Biochemist: The target is a beta-lactamase-inhibitor-like, PepSY-like domain-containing protein from Bacteroidota, possibly just one domain of it: MKKSILFILLFSIMIASCESHTEISEDKVPAAVVTAFKAKYPGATVTKWVTEKKDGQTIYEAVFKETNGGEEEAEFNADGSFIKEH

The starting binder is a nanobody, numbered sequentially rather than by an antibody scheme: QVQLVESGGGLVQAGDSLRVSCAGSGFTFSRYFLGWFRQAPGKEREFVASISRDGSTFYADSVRGRFTISRDNAESMMYLQMNSLKPEDTAVYYCAALEPPTDYTSSYDRKLYWGQGTQVTVSS

Computed backbone of the complex, before any changes:
Amino acid sequence: MKKSILFILLFSIMIASCESHTEISEDKVPAAVVTAFKAKYPGATVTKWVTEKKDGQTIYEAVFKETNGGEEEAEFNADGSFIKEH
Amino acid sequence: QVQLVESGGGLVQAGDSLRVSCAGSGFTFSRYFLGWFRQAPGKEREFVASISRDGSTFYADSVRGRFTISRDNAESMMYLQMNSLKPEDTAVYYCAALEPPTDYTSSYDRKLYWGQGTQVTVSS
Repeated sequence: MKKSILFILLFSIMIASCESHTEISEDKVPAAVVTAFKAKYPGATVTKWVTEKKDGQTIYEAVFKETNGGEEEAEFNADGSFIKEH
Repeated sequence: QVQLVESGGGLVQAGDSLRVSCAGSGFTFSRYFLGWFRQAPGKEREFVASISRDGSTFYADSVRGRFTISRDNAESMMYLQMNSLKPEDTAVYYCAALEPPTDYTSSYDRKLYWGQGTQVTVSS
């Protein structure tokens, strides 16, 4: 009984870790997204790019640091339109 | 050294058309992703239109159907034809050029170059 709950939790963790969040290199990010990011956050340094599937569309997330060292995240549609900052 | 120079801005009436141009030099124009951005007073610079190396275009919703981006790689020129202009289109218009990707480590450091901008003012 309690053992089944633990197995379900571990299985759920595995599924969540395999879900649609994938790190990608910048050269595979649409140029419109890279351009929009650099326009919105001049001088910021991207540490990685991540893709996410949402409602059949690919969302692009920049993980970045501003010049004052805080790490932040921003999401864009494939056409470069801004969605939100985390 | 990369240089981008906009021209063709001016004062027009609502409903008018205007064409702005961007001349590129110091780089292989055909290899760059190009775009137009604009900035109204007190607002963030916003995306207007872009054109890929292969000629594929994207437009902000606010300009779709009214503006047309094009490029002439032989003359190293990019254009933005703006039709049915509205007072809301008043802004400084900037051309932008994004470096093509390279072999690896430099790809996440692709530089985005800007022109100095050209003023477009649409009066009602």

How does it sit?

Structural biologist: It has no reliable placement on the target. All structures and binding effects here are predictions, and experiments might disagree.

Biochemist: What is the expected effect of asparagine in place of Phe58, in CDR2, with glutamine in place of Ser107, in CDR3?

Structural biologist: They are expected to enhance binding. A defined pose appears, with Asn58 against target Asp79. Gln107 hydrogen-bonds to the backbone of target Glu26 and Val29 and lies against Glu26, Asp27 and Val34. Its longer amide side chain may supply reach that serine lacks, though neither edit is tested alone. This mutant becomes the parent sequence.

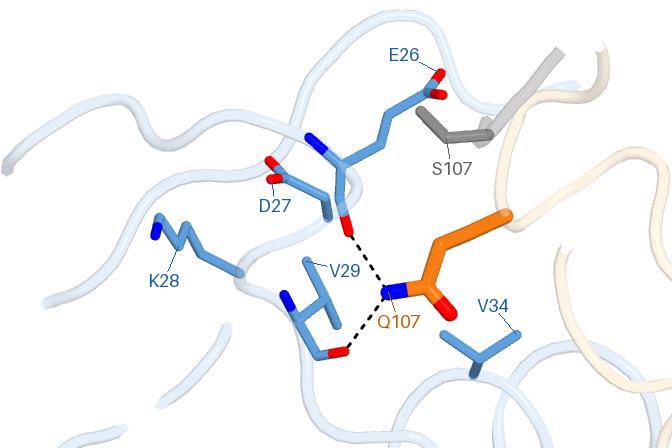
Glutamine in place of Ser107 near target Glu26, Asp27, Val29 and Val34, with the old side chain gray, the new orange and the target blue. In every panel, a dashed line is a polar contact in that particular model; the description keeps to bonds found in a majority of the models.

Biochemist: With isoleucine in place of both Phe33, in CDR1, and Ser50, in CDR2, would binding get stronger?

Structural biologist: No, it is predicted to weaken greatly, with no dependable pose. Phe33 covers target Ala31, Ala32 and Thr35, while Ser50 only grazes Ala32. A flat ring plausibly suits those small helix residues better, but either edit could be responsible.

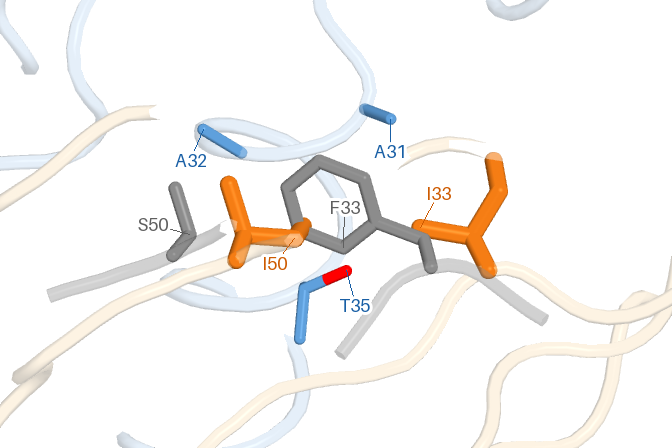
Isoleucine in place of Phe33 and Ser50, with target Ala31, Ala32 and Thr35.

Biochemist: Would tyrosine in place of Phe33, glutamine in place of Asn58, histidine in place of Tyr59 and aspartate in place of Leu112 destabilise the complex?

Structural biologist: Yes, severely, according to the prediction, and the placement becomes uncertain. Binder residues 58 and 59 adjoin target Asp79, and Leu112, in CDR3, rests on target Thr35, Lys38 and Ala39. Putting a charge into that packing may be costly, though the edits cannot be separated.

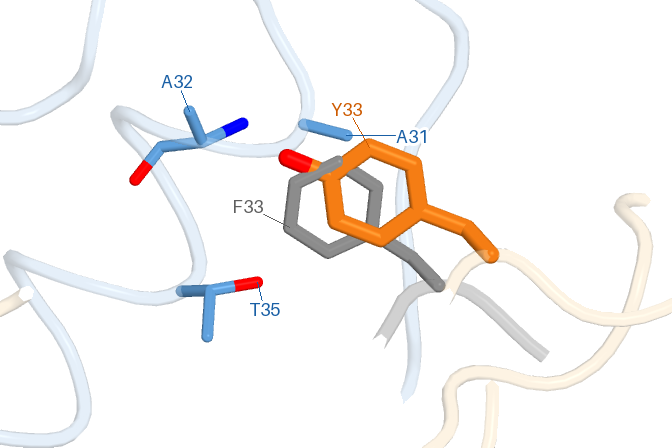
Tyrosine in place of Phe33, with target Ala31, Ala32 and Thr35.

Biochemist: What is your best estimate for tyrosine in place of Phe33 alone?

Structural biologist: It weakens binding, by this estimate. The ring keeps target Ala31 but loses Ala32 and Thr35. Binder Asn58 also leaves target Asp79, and Gln107 leaves target Glu26. The added hydroxyl seems to fit this pose poorly.

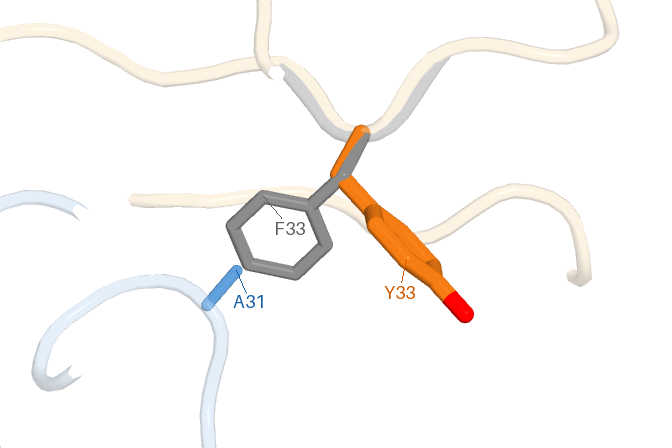
Tyrosine in place of Phe33 beside target Ala31, with the old binder laid onto the new pose.

Biochemist: What should alanine in place of Leu112 do?

Structural biologist: It is expected to diminish binding sharply, leaving no settled pose. A methyl group probably cannot fill leucine's space against target Thr35, Lys38 and Ala39.

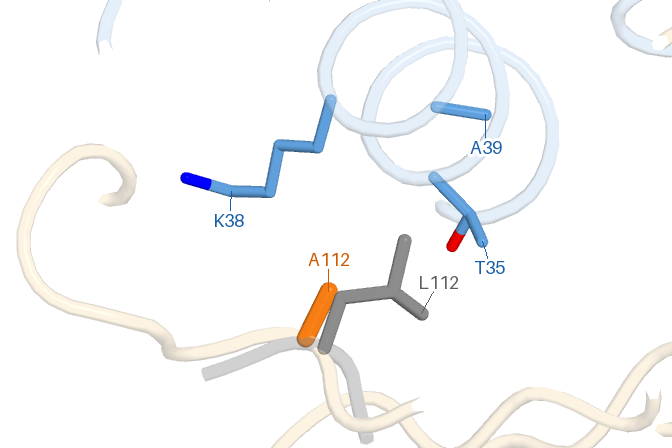
Alanine in place of Leu112, with target Thr35, Lys38 and Ala39.

Biochemist: Would valine in place of Phe33 make binding stronger?

Structural biologist: No, it is computed to become much weaker, without a credible placement. Valine is still hydrophobic, but presumably too small to span target Ala31, Ala32 and Thr35.

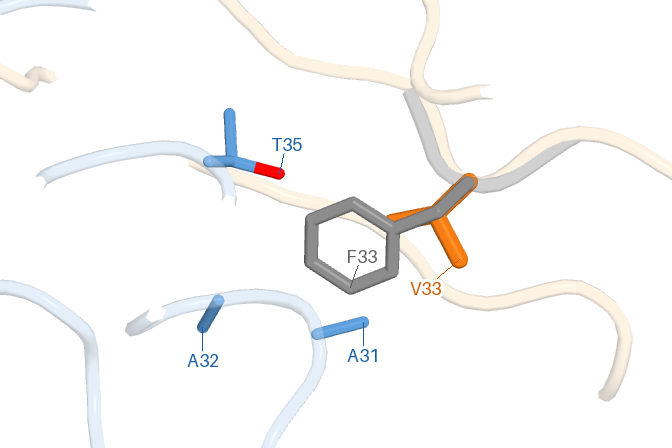
Valine in place of Phe33, laid onto the earlier pose beside target Ala31, Ala32 and Thr35.

Biochemist: Would asparagine in place of Arg110, in CDR3, destabilise the complex?

Structural biologist: Yes, it is predicted to be heavily destabilised and to lose its defined pose. Arg110 hydrogen-bonds to target Lys38 through its own backbone, which asparagine could also do, so that contact does not explain the result.

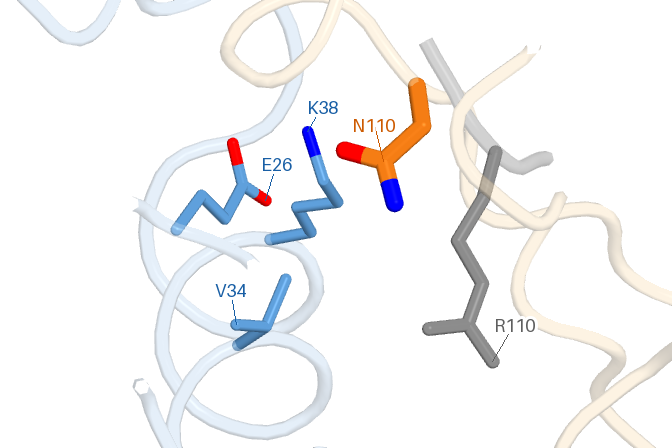
Asparagine in place of Arg110, with target Glu26, Val34 and Lys38.

Biochemist: What do you estimate for phenylalanine in place of Tyr59, aspartate in place of Ser106, glutamate in place of Asp109 and isoleucine in place of Leu112?

Structural biologist: Much weaker predicted binding, with no clear pose. Tyr59 and Asp109 hardly touch the target, but Ser106 hydrogen-bonds to target Glu26, which might repel an aspartate. Isoleucine's earlier branch may also disturb leucine's packing. No single edit can be blamed.

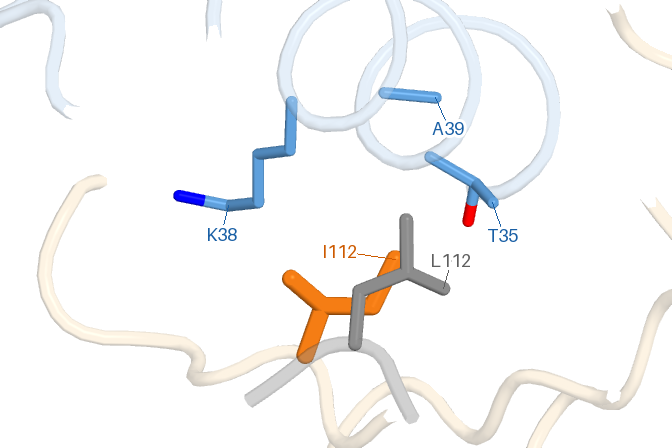
Isoleucine in place of Leu112, with target Thr35, Lys38 and Ala39.

Biochemist: What is expected from serine in place of Leu112?

Structural biologist: A large predicted loss of binding, and of the pose with it. Like alanine, serine probably lacks the nonpolar bulk to cover target Thr35, Lys38 and Ala39.

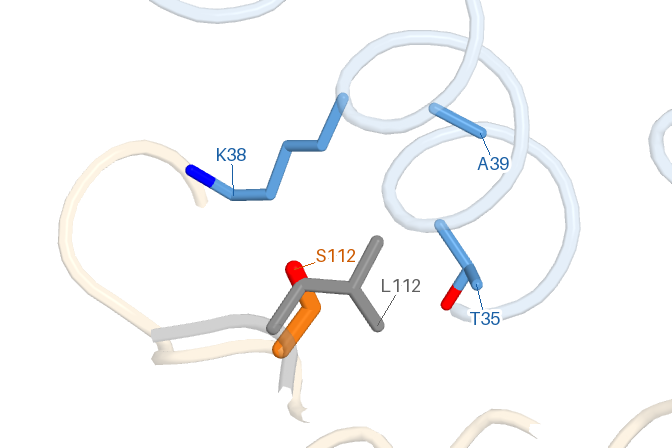
Serine in place of Leu112, with target Thr35, Lys38 and Ala39.

Biochemist: With glycine in place of Asp109, in CDR3, would binding get stronger?

Structural biologist: Yes, it is predicted to strengthen. Aspartate only brushes target Lys38, whereas glycine brushes target Glu26 in a shifted pose. Binder Asn58 trades packing on target Asp79 for a hydrogen bond to its backbone, and Arg110's backbone bonds to target Glu26. Binder Glu44 loses its salt bridge to target Lys40, and Gln107 its bond to Glu26. Flexibility or the removed charge may let the loop settle. This mutant is now the parent sequence.

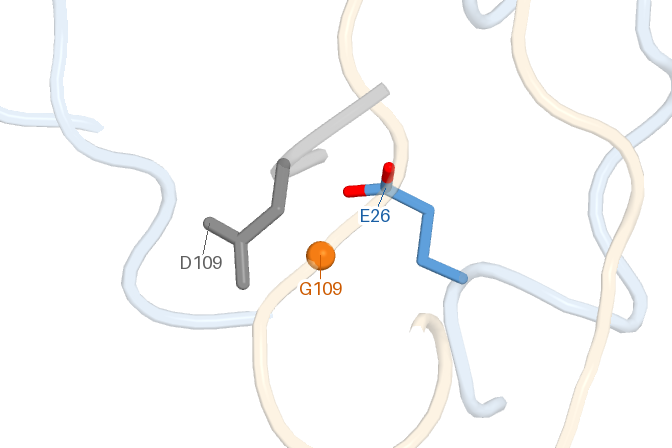
Glycine in place of Asp109, with target Glu26.

Biochemist: On this parent sequence, would tyrosine in place of Phe33 destabilise the complex?

Structural biologist: Yes, the modelled complex is greatly destabilised, with no reliable pose. Phenylalanine still covers target Ala31, Ala32 and Thr35, and this arrangement too seems to leave the hydroxyl no comfortable place.

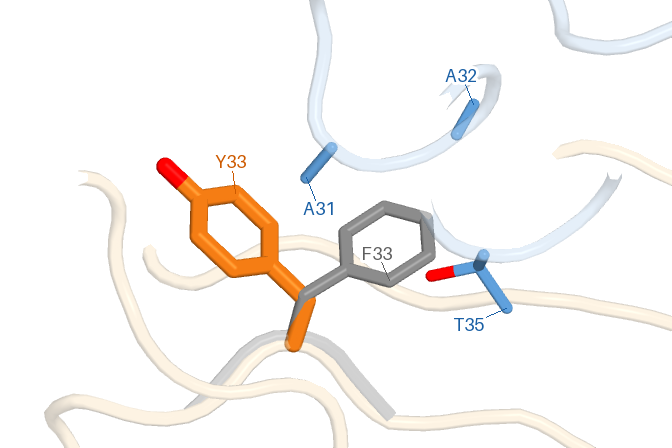
Tyrosine in place of Phe33, laid onto the earlier pose beside target Ala31, Ala32 and Thr35.

Biochemist: What is your estimate for aspartate in place of Tyr108, in CDR3?

Structural biologist: It weakens binding greatly, by this estimate. Neither residue makes a consistent target contact. The pose shifts and binder Glu44 regains its salt bridge to target Lys40, so the contacts leave the loss unexplained.

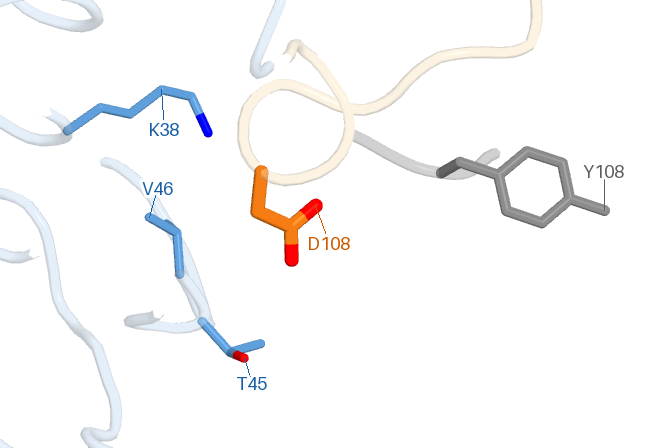
Aspartate in place of Tyr108 near target Lys38, Thr45 and Val46, with the old binder laid onto the new pose.

Biochemist: What is the expected effect of lysine in place of Asn58?

Structural biologist: It is expected to diminish binding severely, leaving the placement unresolved. Asn58 bonds to the backbone of target Asp79. Although lysine complements that residue's charge, it may be too long to preserve the geometry.

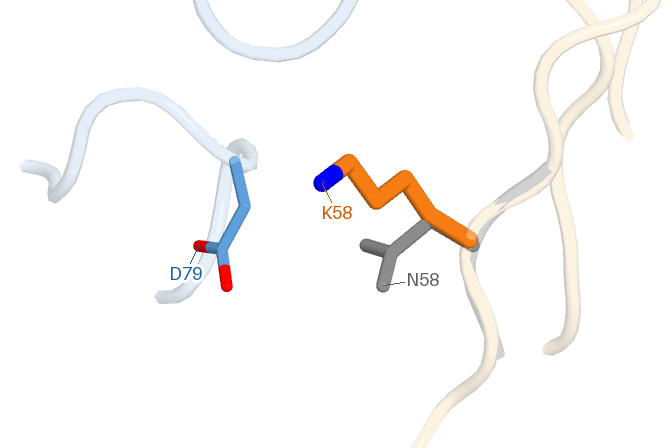
Lysine in place of Asn58, with target Asp79.

Biochemist: Would leucine in place of Phe33, with isoleucine in place of Leu98, in CDR3, strengthen binding?

Structural biologist: No, predicted binding falls steeply and no firm pose remains. Leu98 lies against target Ala31 and Val34, beside the patch under Phe33. Both edits keep hydrophobicity, suggesting that shape matters for at least one.

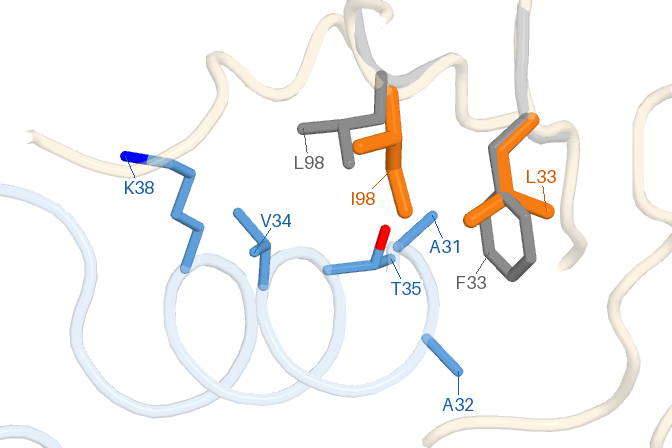
Leucine in place of Phe33 and isoleucine in place of Leu98, laid onto the earlier pose beside target Ala31, Ala32, Val34 and Thr35.

Biochemist: Would methionine in place of both Leu98 and Leu112, phenylalanine in place of Ser106 and proline in place of Arg110 destabilise the complex?

Structural biologist: Yes, it is predicted to be far less stable, with no definite pose. Both leucines lose their established packing, and a bulky ring arrives where Ser106 skims target Asp27. Arg110's backbone bonds to target Glu26 and Lys38, and proline has no amide hydrogen to donate. Any of these could contribute.

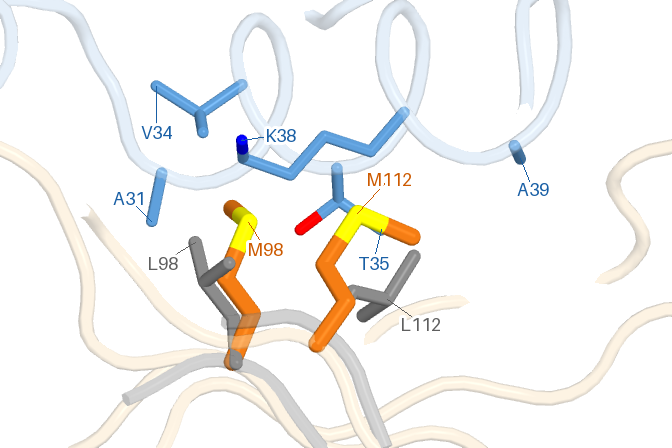
Methionine in place of Leu98 and Leu112, laid onto the earlier pose beside target Ala31, Val34, Thr35, Lys38 and Ala39.

Biochemist: What do you estimate for tyrosine in place of Phe33, serine in place of Thr102, proline in place of Tyr104 and aspartate in place of Tyr108?

Structural biologist: They strengthen binding greatly, by this estimate. Tyr33 keeps target Ala31 and Ala32 but not Thr35. The old CDR3 residues at 102, 104 and 108 have no consistent target contacts, nor does Ser102. However, Pro104's backbone now bonds to target Ser25. Asp108 forms a salt bridge with target Lys38, rests on Val46 and bonds to its backbone, despite the like charge of Glu26 nearby. Binder Ser106 gains a backbone-to-backbone bond with target Glu26, and Gln107 reaches target Thr47 and Lys48.

Tyr33 and Asp108 are each unfavorable alone, so context matters. Proline may shape the loop to position the aspartate, but that is inference. This mutant becomes the parent sequence.

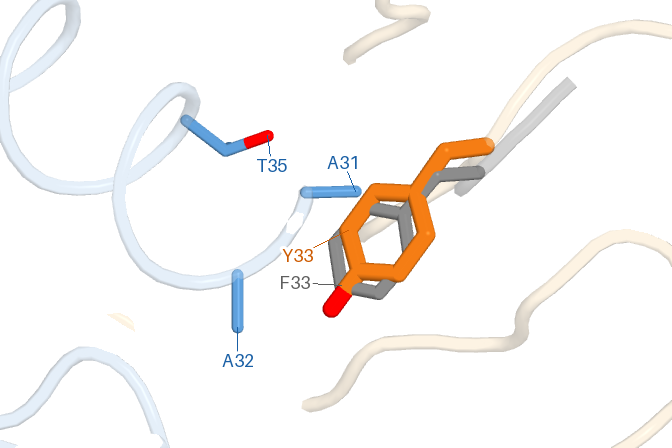
Tyrosine in place of Phe33, with target Ala31, Ala32 and Thr35.

Biochemist: What is expected from restoring tyrosine in place of Asp108?

Structural biologist: Binding is expected to diminish sharply. Tyrosine makes no lasting target contact, giving up Lys38 and Val46. Binder Pro104 and Ser106 lose their backbone bonds, and Gln107 leaves target Thr47. In this setting, aspartate appears to anchor the loop.

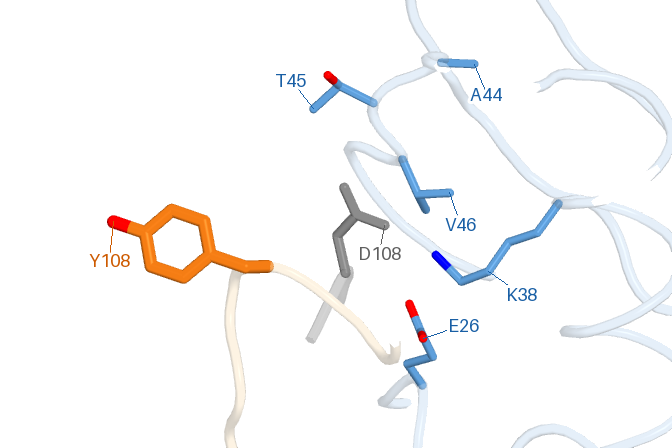
Tyrosine in place of Asp108, with target Glu26, Lys38, Thr45 and Val46.

Biochemist: Which design comes out best overall?

Structural biologist: The parent sequence carrying Tyr33, Asn58, Ser102, Pro104, Gln107, Asp108 and Gly109, with a confidently modelled interface and far better predicted binding than the start: QVQLVESGGGLVQAGDSLRVSCAGSGFTFSRYYLGWFRQAPGKEREFVASISRDGSTNYADSVRGRFTISRDNAESMMYLQMNSLKPEDTAVYYCAALEPPSDPTSQDGRKLYWGQGTQVTVSS

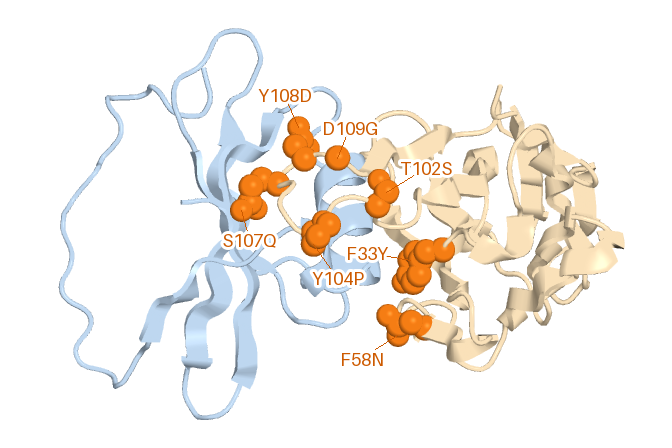
The final complex, with the target pale blue, the binder pale orange and side chains that differ from the start as orange spheres.

Biochemist: What does this target want from a binder?

Structural biologist: The predictions favor nonpolar coverage of its helical face from Ala31 to Ala39. That means an aromatic ring at binder position 33, leucines at 98 and 112, and framework Phe37 and Trp114, with binder Glu44 pairing with target Lys40.

They also favor a CDR3 whose backbone bonds to target Ser25, Glu26 and Lys38, with Pro104, Ser106, Gly109 and Arg110. Binder Gln107 finally bonds to the backbone of target Ile24 and Trp49, while Asp108 engages target Lys38 and Val46.

They disfavor small side chains at binder 112, aliphatic ones at 33, asparagine at 110 and lysine at 58. Tyr33 and Asp108 are favored only in the combination that includes Ser102 and Pro104, so avoid introducing either alone.